Interviewer: How does a nanobody grip a helical surface where greasy leucines and methionines lie among charged glutamates and arginines? The target is a Ty3 transposon capsid-like protein domain-containing protein from Tanacetum cinerariifolium, possibly just one domain of it.

Target sequence: MKQLMTAEFCLVEEIQRMEYELCNLKVREYNIVAYTQRFNELALMCPRMVEPEKVKVDAYIQGLTENIKGEVNSSKPANLNEAMRMAHKLMEKKSQARD

Starting nanobody, numbered sequentially rather than by an antibody scheme: EVQLQESGGGLVQAGGSLRLSCAASGSTFSKYYLGWYRQAPGKQREVVAVIASGGLAGYVDSVKGRFTISRDNAKNTVYLQMNSLKPEDTAVYYCNVLLDYYGSSSEWGKGTLVTVSS

In silico complex, binder last:
Amino acid sequence: MKQLMTAEFCLVEEIQRMEYELCNLKVREYNIVAYTQRFNELALMCPRMVEPEKVKVDAYIQGLTENIKGEVNSSKPANLNEAMRMAHKLMEKKSQARD
Amino acid sequence: EVQLQESGGGLVQAGGSLRLSCAASGSTFSKYYLGWYRQAPGKQREVVAVIASGGLAGYVDSVKGRFTISRDNAKNTVYLQMNSLKPEDTAVYYCNVLLDYYGSSSEWGKGTLVTVSS
Repeated sequence: MKQLMTAEFCLVEEIQRMEYELCNLKVREYNIVAYTQRFNELALMCPRMVEPEKVKVDAYIQGLTENIKGEVNSSKPANLNEAMRMAHKLMEKKSQARD
Repeated sequence: EVQLQESGGGLVQAGGSLRLSCAASGSTFSKYYLGWYRQAPGKQREVVAVIASGGLAGYVDSVKGRFTISRDNAKNTVYLQMNSLKPEDTAVYYCNVLLDYYGSSSEWGKGTLVTVSS
């Protein structure tokens, strides 16, 4: 029983760390691909943080850089796939403009 | 640095099953969160299933109830049991670590091809 209780405590702590990471996840250095991959990984581990779909979409948009966040939000994406497609398109344009 | 090698892919009819394996070397396996990913031709690689160090698993909706991720820490291996396979599951499957951004994960391996015929 003691070892089982310890294992469950460690799992709860790890889930809480991932919930914290999800809340603070941001695009870094124009790397939208890494952001999207990590977001989807964390969403799978933390489903209560991203249900229903509207909450998941809003959470994804919240981590985008300010220079595309408003435009993605204004496109009113119906689901996460639409939000991701728009964010990746806009981030690619911003990255090319900087070059 | 952890190195991961995928195996178990092949050609299977729709409705069939396959079990993928991912063997780890070079690092302490039990502390890592691991995931299976897949990439269909012309598509972006996508996460399919994840498993925490303690065994808690998560799945994308398209595979829920059909795929099961598991780990055997004594053998340094993660598995993906794929049942009720559909042609849309056709892809190259990869495993990788999820734990952090620090660059502690291995590079992507060659993957293992799963082809599901109709």

Designer: It has to cover the nonpolar patches without stranding polar groups away from water. At the start, its CDR1 meets the target's Glu14 and Met18, CDR2 and the framework cover the area around Leu44, and CDR3 reaches Arg38 and Glu41. All structures and binding effects here are model predictions, not experimental findings.

Interviewer: Round one puts asparagine in place of the binder's Gly58, in CDR2.

Designer: Predicted binding is improved, and this becomes the baseline. Glycine only grazes the target's Leu44 and Met45. Asparagine rests against Leu44 and hydrogen-bonds to its backbone, a plausible source of the gain, although the binder's Leu56 loses its hold on the target's Ile15 and Met45.

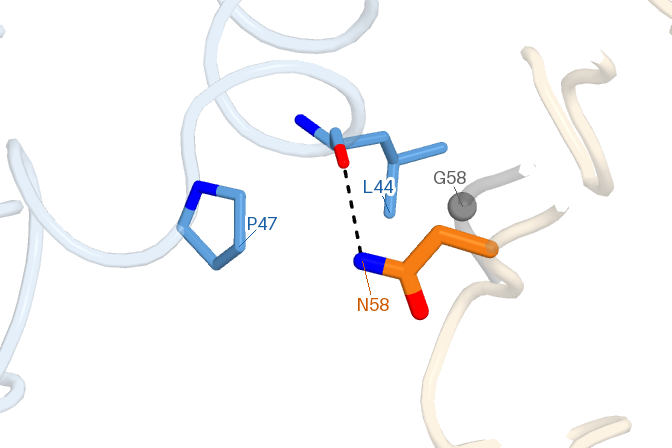
Asparagine in place of Gly58 near the target's Leu44 and Pro47, with the old side chain gray, the new one orange and target residues blue. Only one of the repeated predictions is pictured each time, with dashes for its possible hydrogen bonds; the discussion ignores those that don't recur across predictions.

Interviewer: What about isoleucine in place of Leu98 and histidine in place of Tyr102, both in CDR3?

Designer: Predicted binding is essentially unchanged, so the baseline stays. Leucine lies against the target's Glu41 and Met45, whereas isoleucine just brushes Arg38. Histidine gives up tyrosine's contact with the target's Arg28. Those losses don't explain the level result.

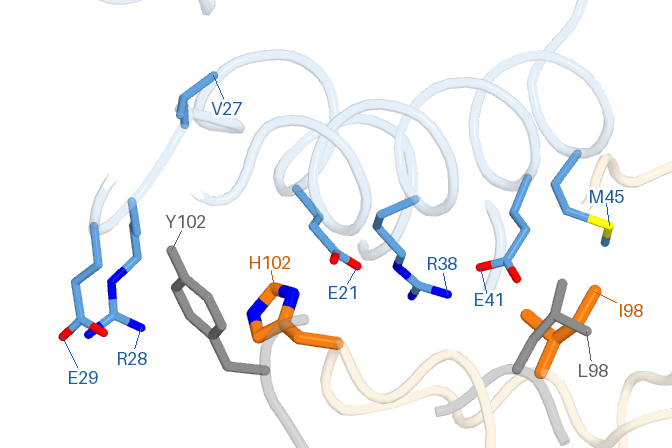
Isoleucine in place of Leu98 and histidine in place of Tyr102, with target residues including Arg28, Arg38, Glu41 and Met45.

Interviewer: And glutamine in place of Leu98?

Designer: That is computed to be strongly unfavorable and is discarded. The model cannot place the binder reliably, so there are no new contacts to read. Perhaps a polar amide is costly where leucine nestles against the target's Glu41 and Met45.

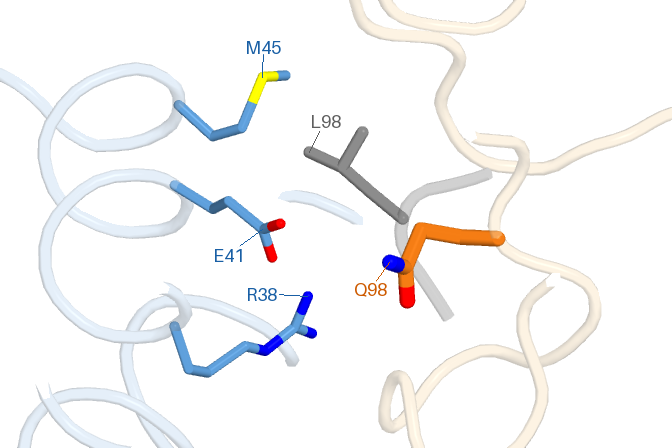
Glutamine in place of Leu98, laid onto the earlier pose, with the target's Arg38, Glu41 and Met45.

Interviewer: Back in CDR2, what does proline in place of Gly54 do?

Designer: It makes no real difference to predicted binding and isn't kept. Glycine has no lasting contact, and proline only skims the target's Leu11. The loop seems to tolerate the rigid ring without profiting from it.

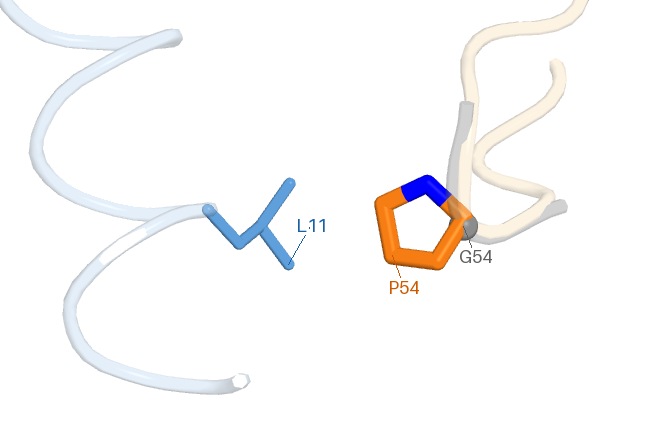
Proline in place of Gly54, beside the target's Leu11.

Interviewer: How does tyrosine in place of Leu98 fare?

Designer: The design is far less likely to bind, by the model, so leucine stays. No trustworthy arrangement of the complex emerges. A bulky ring may not fit the space beside the target's Glu41 and Met45.

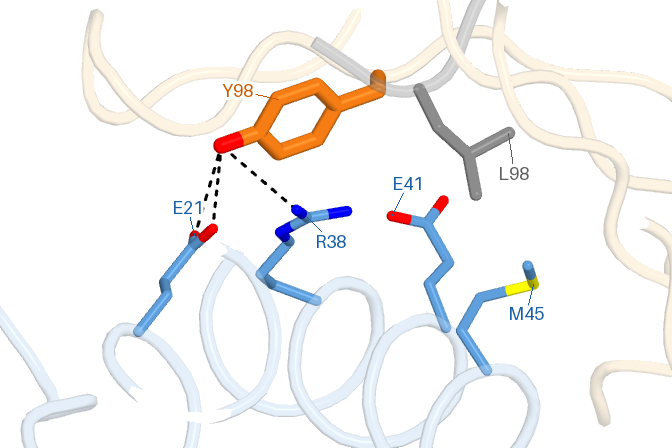
Tyrosine in place of Leu98, with the target's Glu21, Arg38, Glu41 and Met45.

Interviewer: Next door in CDR3, glycine in place of Leu99?

Designer: Predicted binding improves, and glycine joins the baseline. Both residues hydrogen-bond to the target's Arg38 through their own backbone, which needs no side chain. The contacts don't account for the gain, though glycine might let the loop settle more easily.

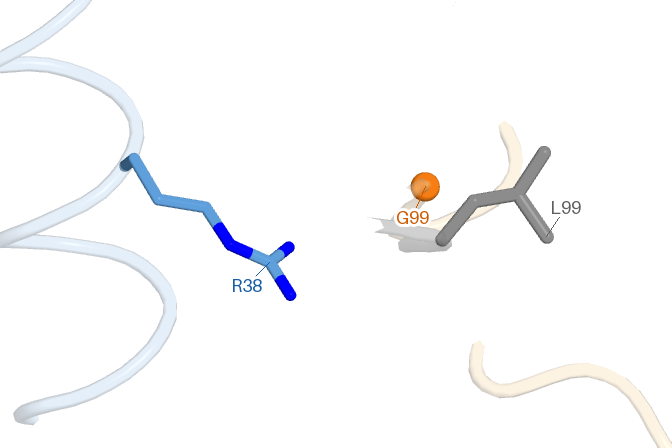
Glycine in place of Leu99, beside the target's Arg38.

Interviewer: What happens with histidine in place of Tyr101, also in CDR3?

Designer: Predicted binding holds steady, and the baseline stands. Tyrosine lies against the target's Leu25, Ala34, Tyr35 and Arg38 and hydrogen-bonds to the backbone of Lys26. Histidine merely grazes Glu21 and Arg38. However, the binder's Tyr102 takes over the Leu25 and Lys26 contacts and adds a backbone hydrogen bond with Glu21, which may compensate.

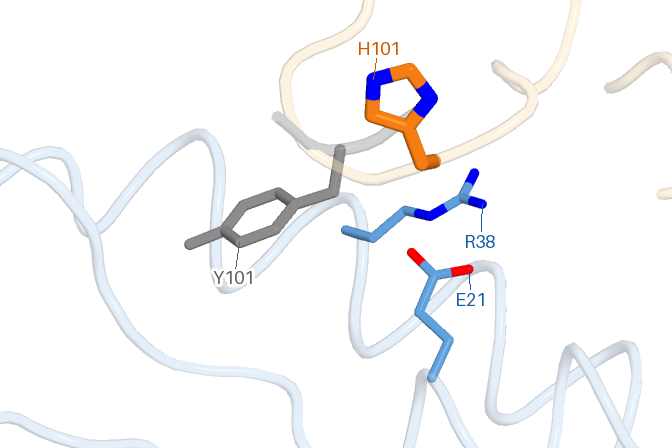
Histidine in place of Tyr101, with the old binder laid onto the new pose, near the target's Glu21 and Arg38.

Interviewer: Round eight has tyrosine in place of Gly54 and phenylalanine in place of Leu56.

Designer: The pair is computed to be favorable, and both enter the baseline. Neither old residue has a stable contact at this stage. Now Tyr54 sits on the target's Leu11, and Phe56 on its Met45 and Pro47. Covering nonpolar surface with aromatic rings probably helps, but the credit can't be divided.

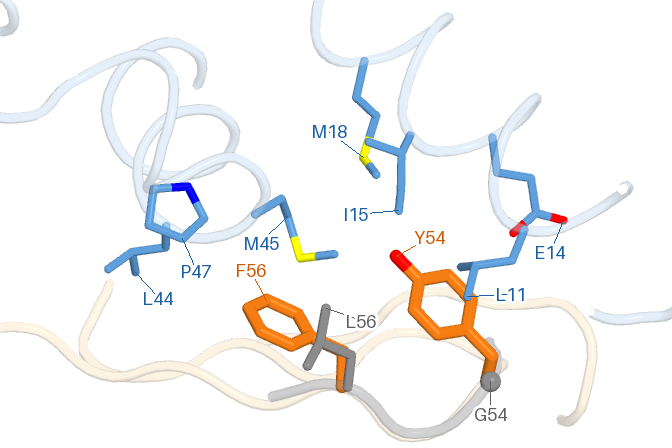
Tyrosine in place of Gly54 and phenylalanine in place of Leu56, with target residues including Leu11, Met45 and Pro47.

Interviewer: Then phenylalanine in place of Tyr33, in CDR1, with glutamine in place of Phe56?

Designer: Predicted binding is sharply reduced, and neither is kept. Phe33 still touches the target's Met18 and Met45 but lacks the hydroxyl that bonds to Glu14, although the binder's Ser53 picks up a bond there. Gln56 lets go of the target's Met45 and Pro47. Either change, or both, could be responsible.

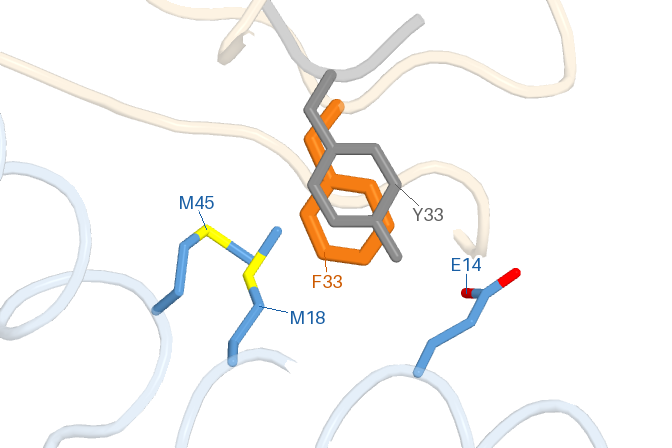
Phenylalanine in place of Tyr33, with the target's Glu14, Met18 and Met45.

Interviewer: Also in CDR1, leucine in place of Tyr32?

Designer: The computed effect is neutral, so tyrosine remains. Neither residue engages the target consistently, which probably explains the indifference.

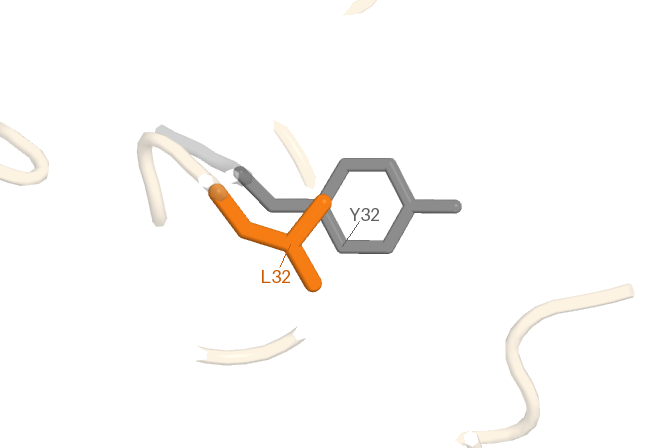
Leucine in place of Tyr32, with no target residue near enough to be drawn.

Interviewer: Suppose the CDR2 rings trade places, with phenylalanine in place of Tyr54 and tyrosine in place of Phe56.

Designer: The design is about as likely to bind, by the model, and the baseline holds. Phe54 keeps the contact with the target's Leu11 and adds Ile15. Tyr56 stays on Met45 and exchanges Pro47 for a hydrogen bond to the backbone of Leu44. Either arrangement of rings seems to serve.

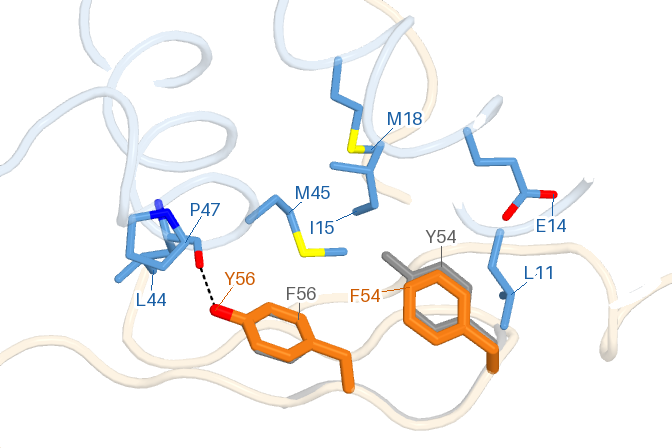
Phenylalanine in place of Tyr54 and tyrosine in place of Phe56, with target residues including Leu11, Ile15, Leu44, Met45 and Pro47.

Interviewer: What of glutamate in place of Leu98?

Designer: Predicted binding falls steeply, and the change is dropped. The model finds no dependable way to seat the binder. Repulsion from the target's Glu41 is possible, but neutral glutamine and tyrosine fare badly too, so a preference for a compact, nonpolar side chain fits the whole set better.

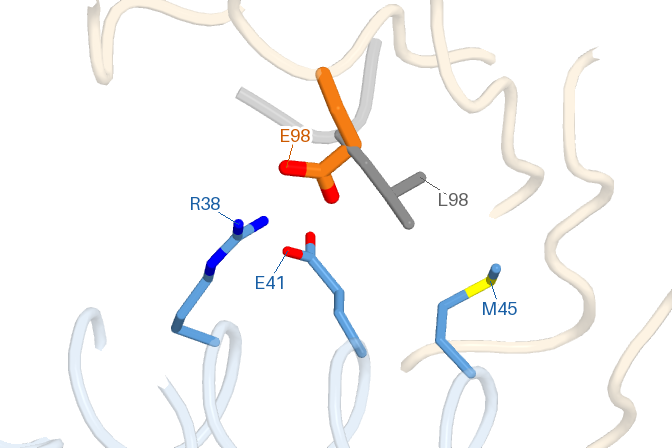
Glutamate in place of Leu98, laid onto the earlier pose, with the target's Arg38, Glu41 and Met45.

Interviewer: Round thirteen has asparagine in place of Tyr54 and valine in place of Tyr101.

Designer: Together they are computed to be unfavorable and are set aside. Asn54 still meets the target's Leu11, though with a smaller, polar group. Val101 scarcely reaches Glu21 and Arg38, losing tyrosine's broad contact and its bonds to the backbone of Lys26 and Arg28. This round can't separate the effects.

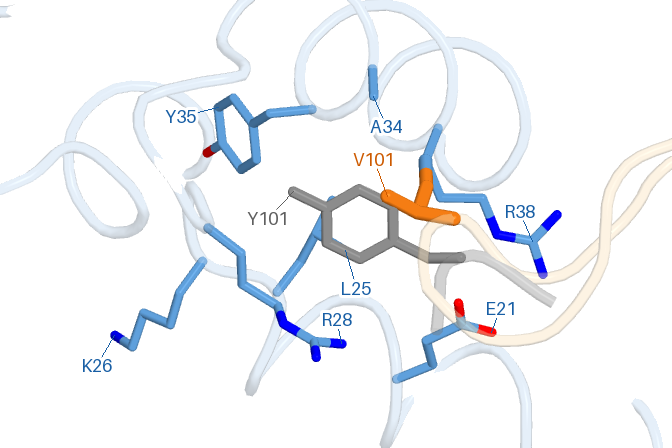
Valine in place of Tyr101, with target residues including Leu25, Lys26, Arg28, Tyr35 and Arg38.

Interviewer: And arginine in place of Tyr101, on its own?

Designer: Predicted binding stays about level, and tyrosine is retained. Arginine loses the same contacts as valine and only brushes the target's Glu21 and Arg38. The contacts don't explain that tolerance, but it warns against blaming valine alone for the previous round.

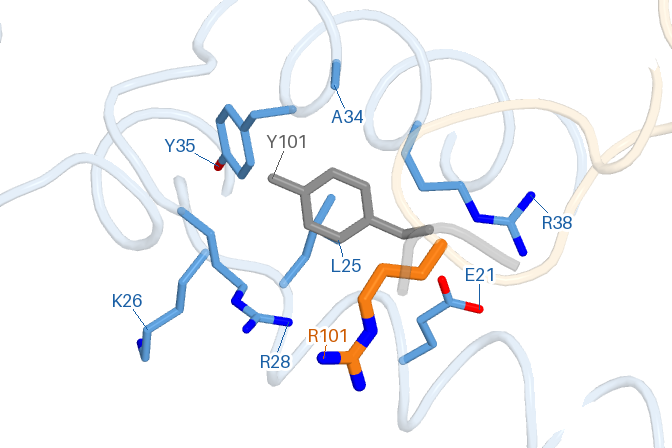
Arginine in place of Tyr101, with target residues including Glu21, Leu25, Lys26, Arg28 and Arg38.

Interviewer: Returning to CDR1, asparagine in place of Tyr33?

Designer: This design is more likely to bind, by the model, and becomes the baseline. Asparagine preserves the hydrogen bond to the target's Glu14 and the contact with Met45, while leaving Met18. A smaller hydrogen-bond donor may fit more comfortably, though the contacts alone don't show why it does better.

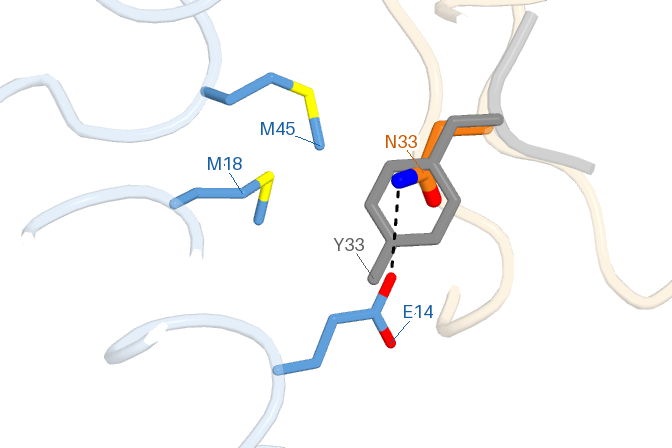
Asparagine in place of Tyr33, with the target's Glu14, Met18 and Met45.

Interviewer: What about phenylalanine in place of Tyr54, with serine in place of Asn58?

Designer: Predicted binding is reduced, so neither is adopted. Phe54 keeps the target's Leu11 and Ile15 and also touches Glu14. Ser58, like asparagine, rests on Leu44 and bonds to its backbone. The contacts offer no clear cause, and neither change is tested alone.

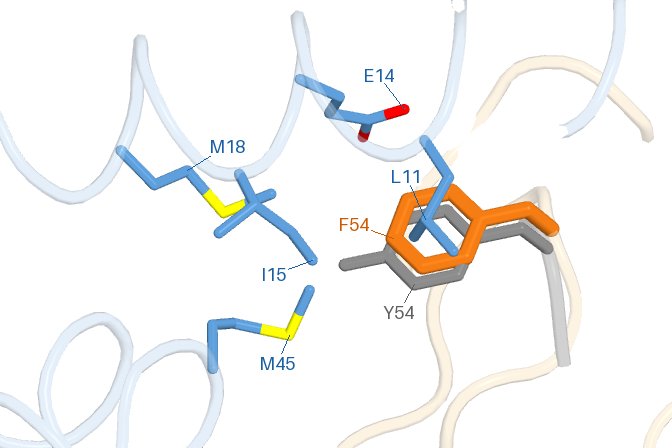
Phenylalanine in place of Tyr54, with the target's Leu11, Glu14, Ile15, Met18 and Met45.

Interviewer: Which design comes out best overall?

Designer: The one carrying Asn33, Tyr54, Phe56, Asn58 and Gly99. Its predicted binding is far better than the starting nanobody's, and the model is confident of its interface.

Final sequence: EVQLQESGGGLVQAGGSLRLSCAASGSTFSKYNLGWYRQAPGKQREVVAVIASYGFANYVDSVKGRFTISRDNAKNTVYLQMNSLKPEDTAVYYCNVLGDYYGSSSEWGKGTLVTVSS

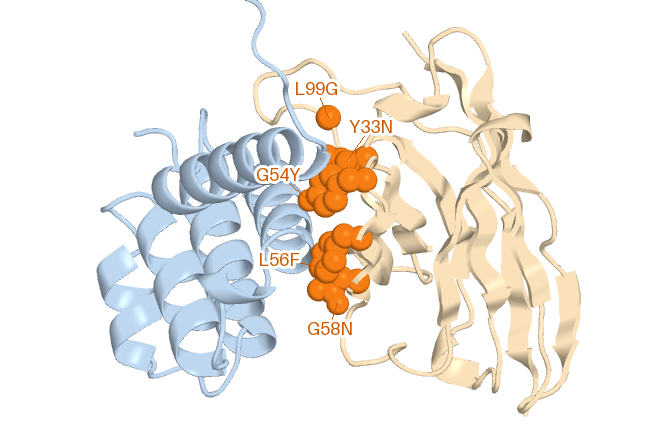
The final complex, with the target pale blue, the binder pale orange and side chains that differ from the start as orange spheres.

Interviewer: So what does this target want from a binder?

Designer: The predictions favor nonpolar cover with well-placed hydrogen bonds. Aromatic rings at binder positions 54 and 56 cover the target's Leu11, Ile15, Met45 and Pro47, while the binder's Val47, Val50 and Val60 surround Leu44. Asparagine suits position 33, bonding to the target's Glu14, and position 58, bonding to the backbone of Leu44. The binder's Tyr37 bonds to Glu41.

In CDR3, the model prefers leucine or a similar aliphatic residue at 98, and glycine at 99, whose backbone holds the target's Arg38. Tyr101 makes broad contact, yet histidine or arginine can stand in. The things to avoid, by these predictions, are polar, charged or bulky replacements at 98, and removing the donor at 33 together with the ring at 56.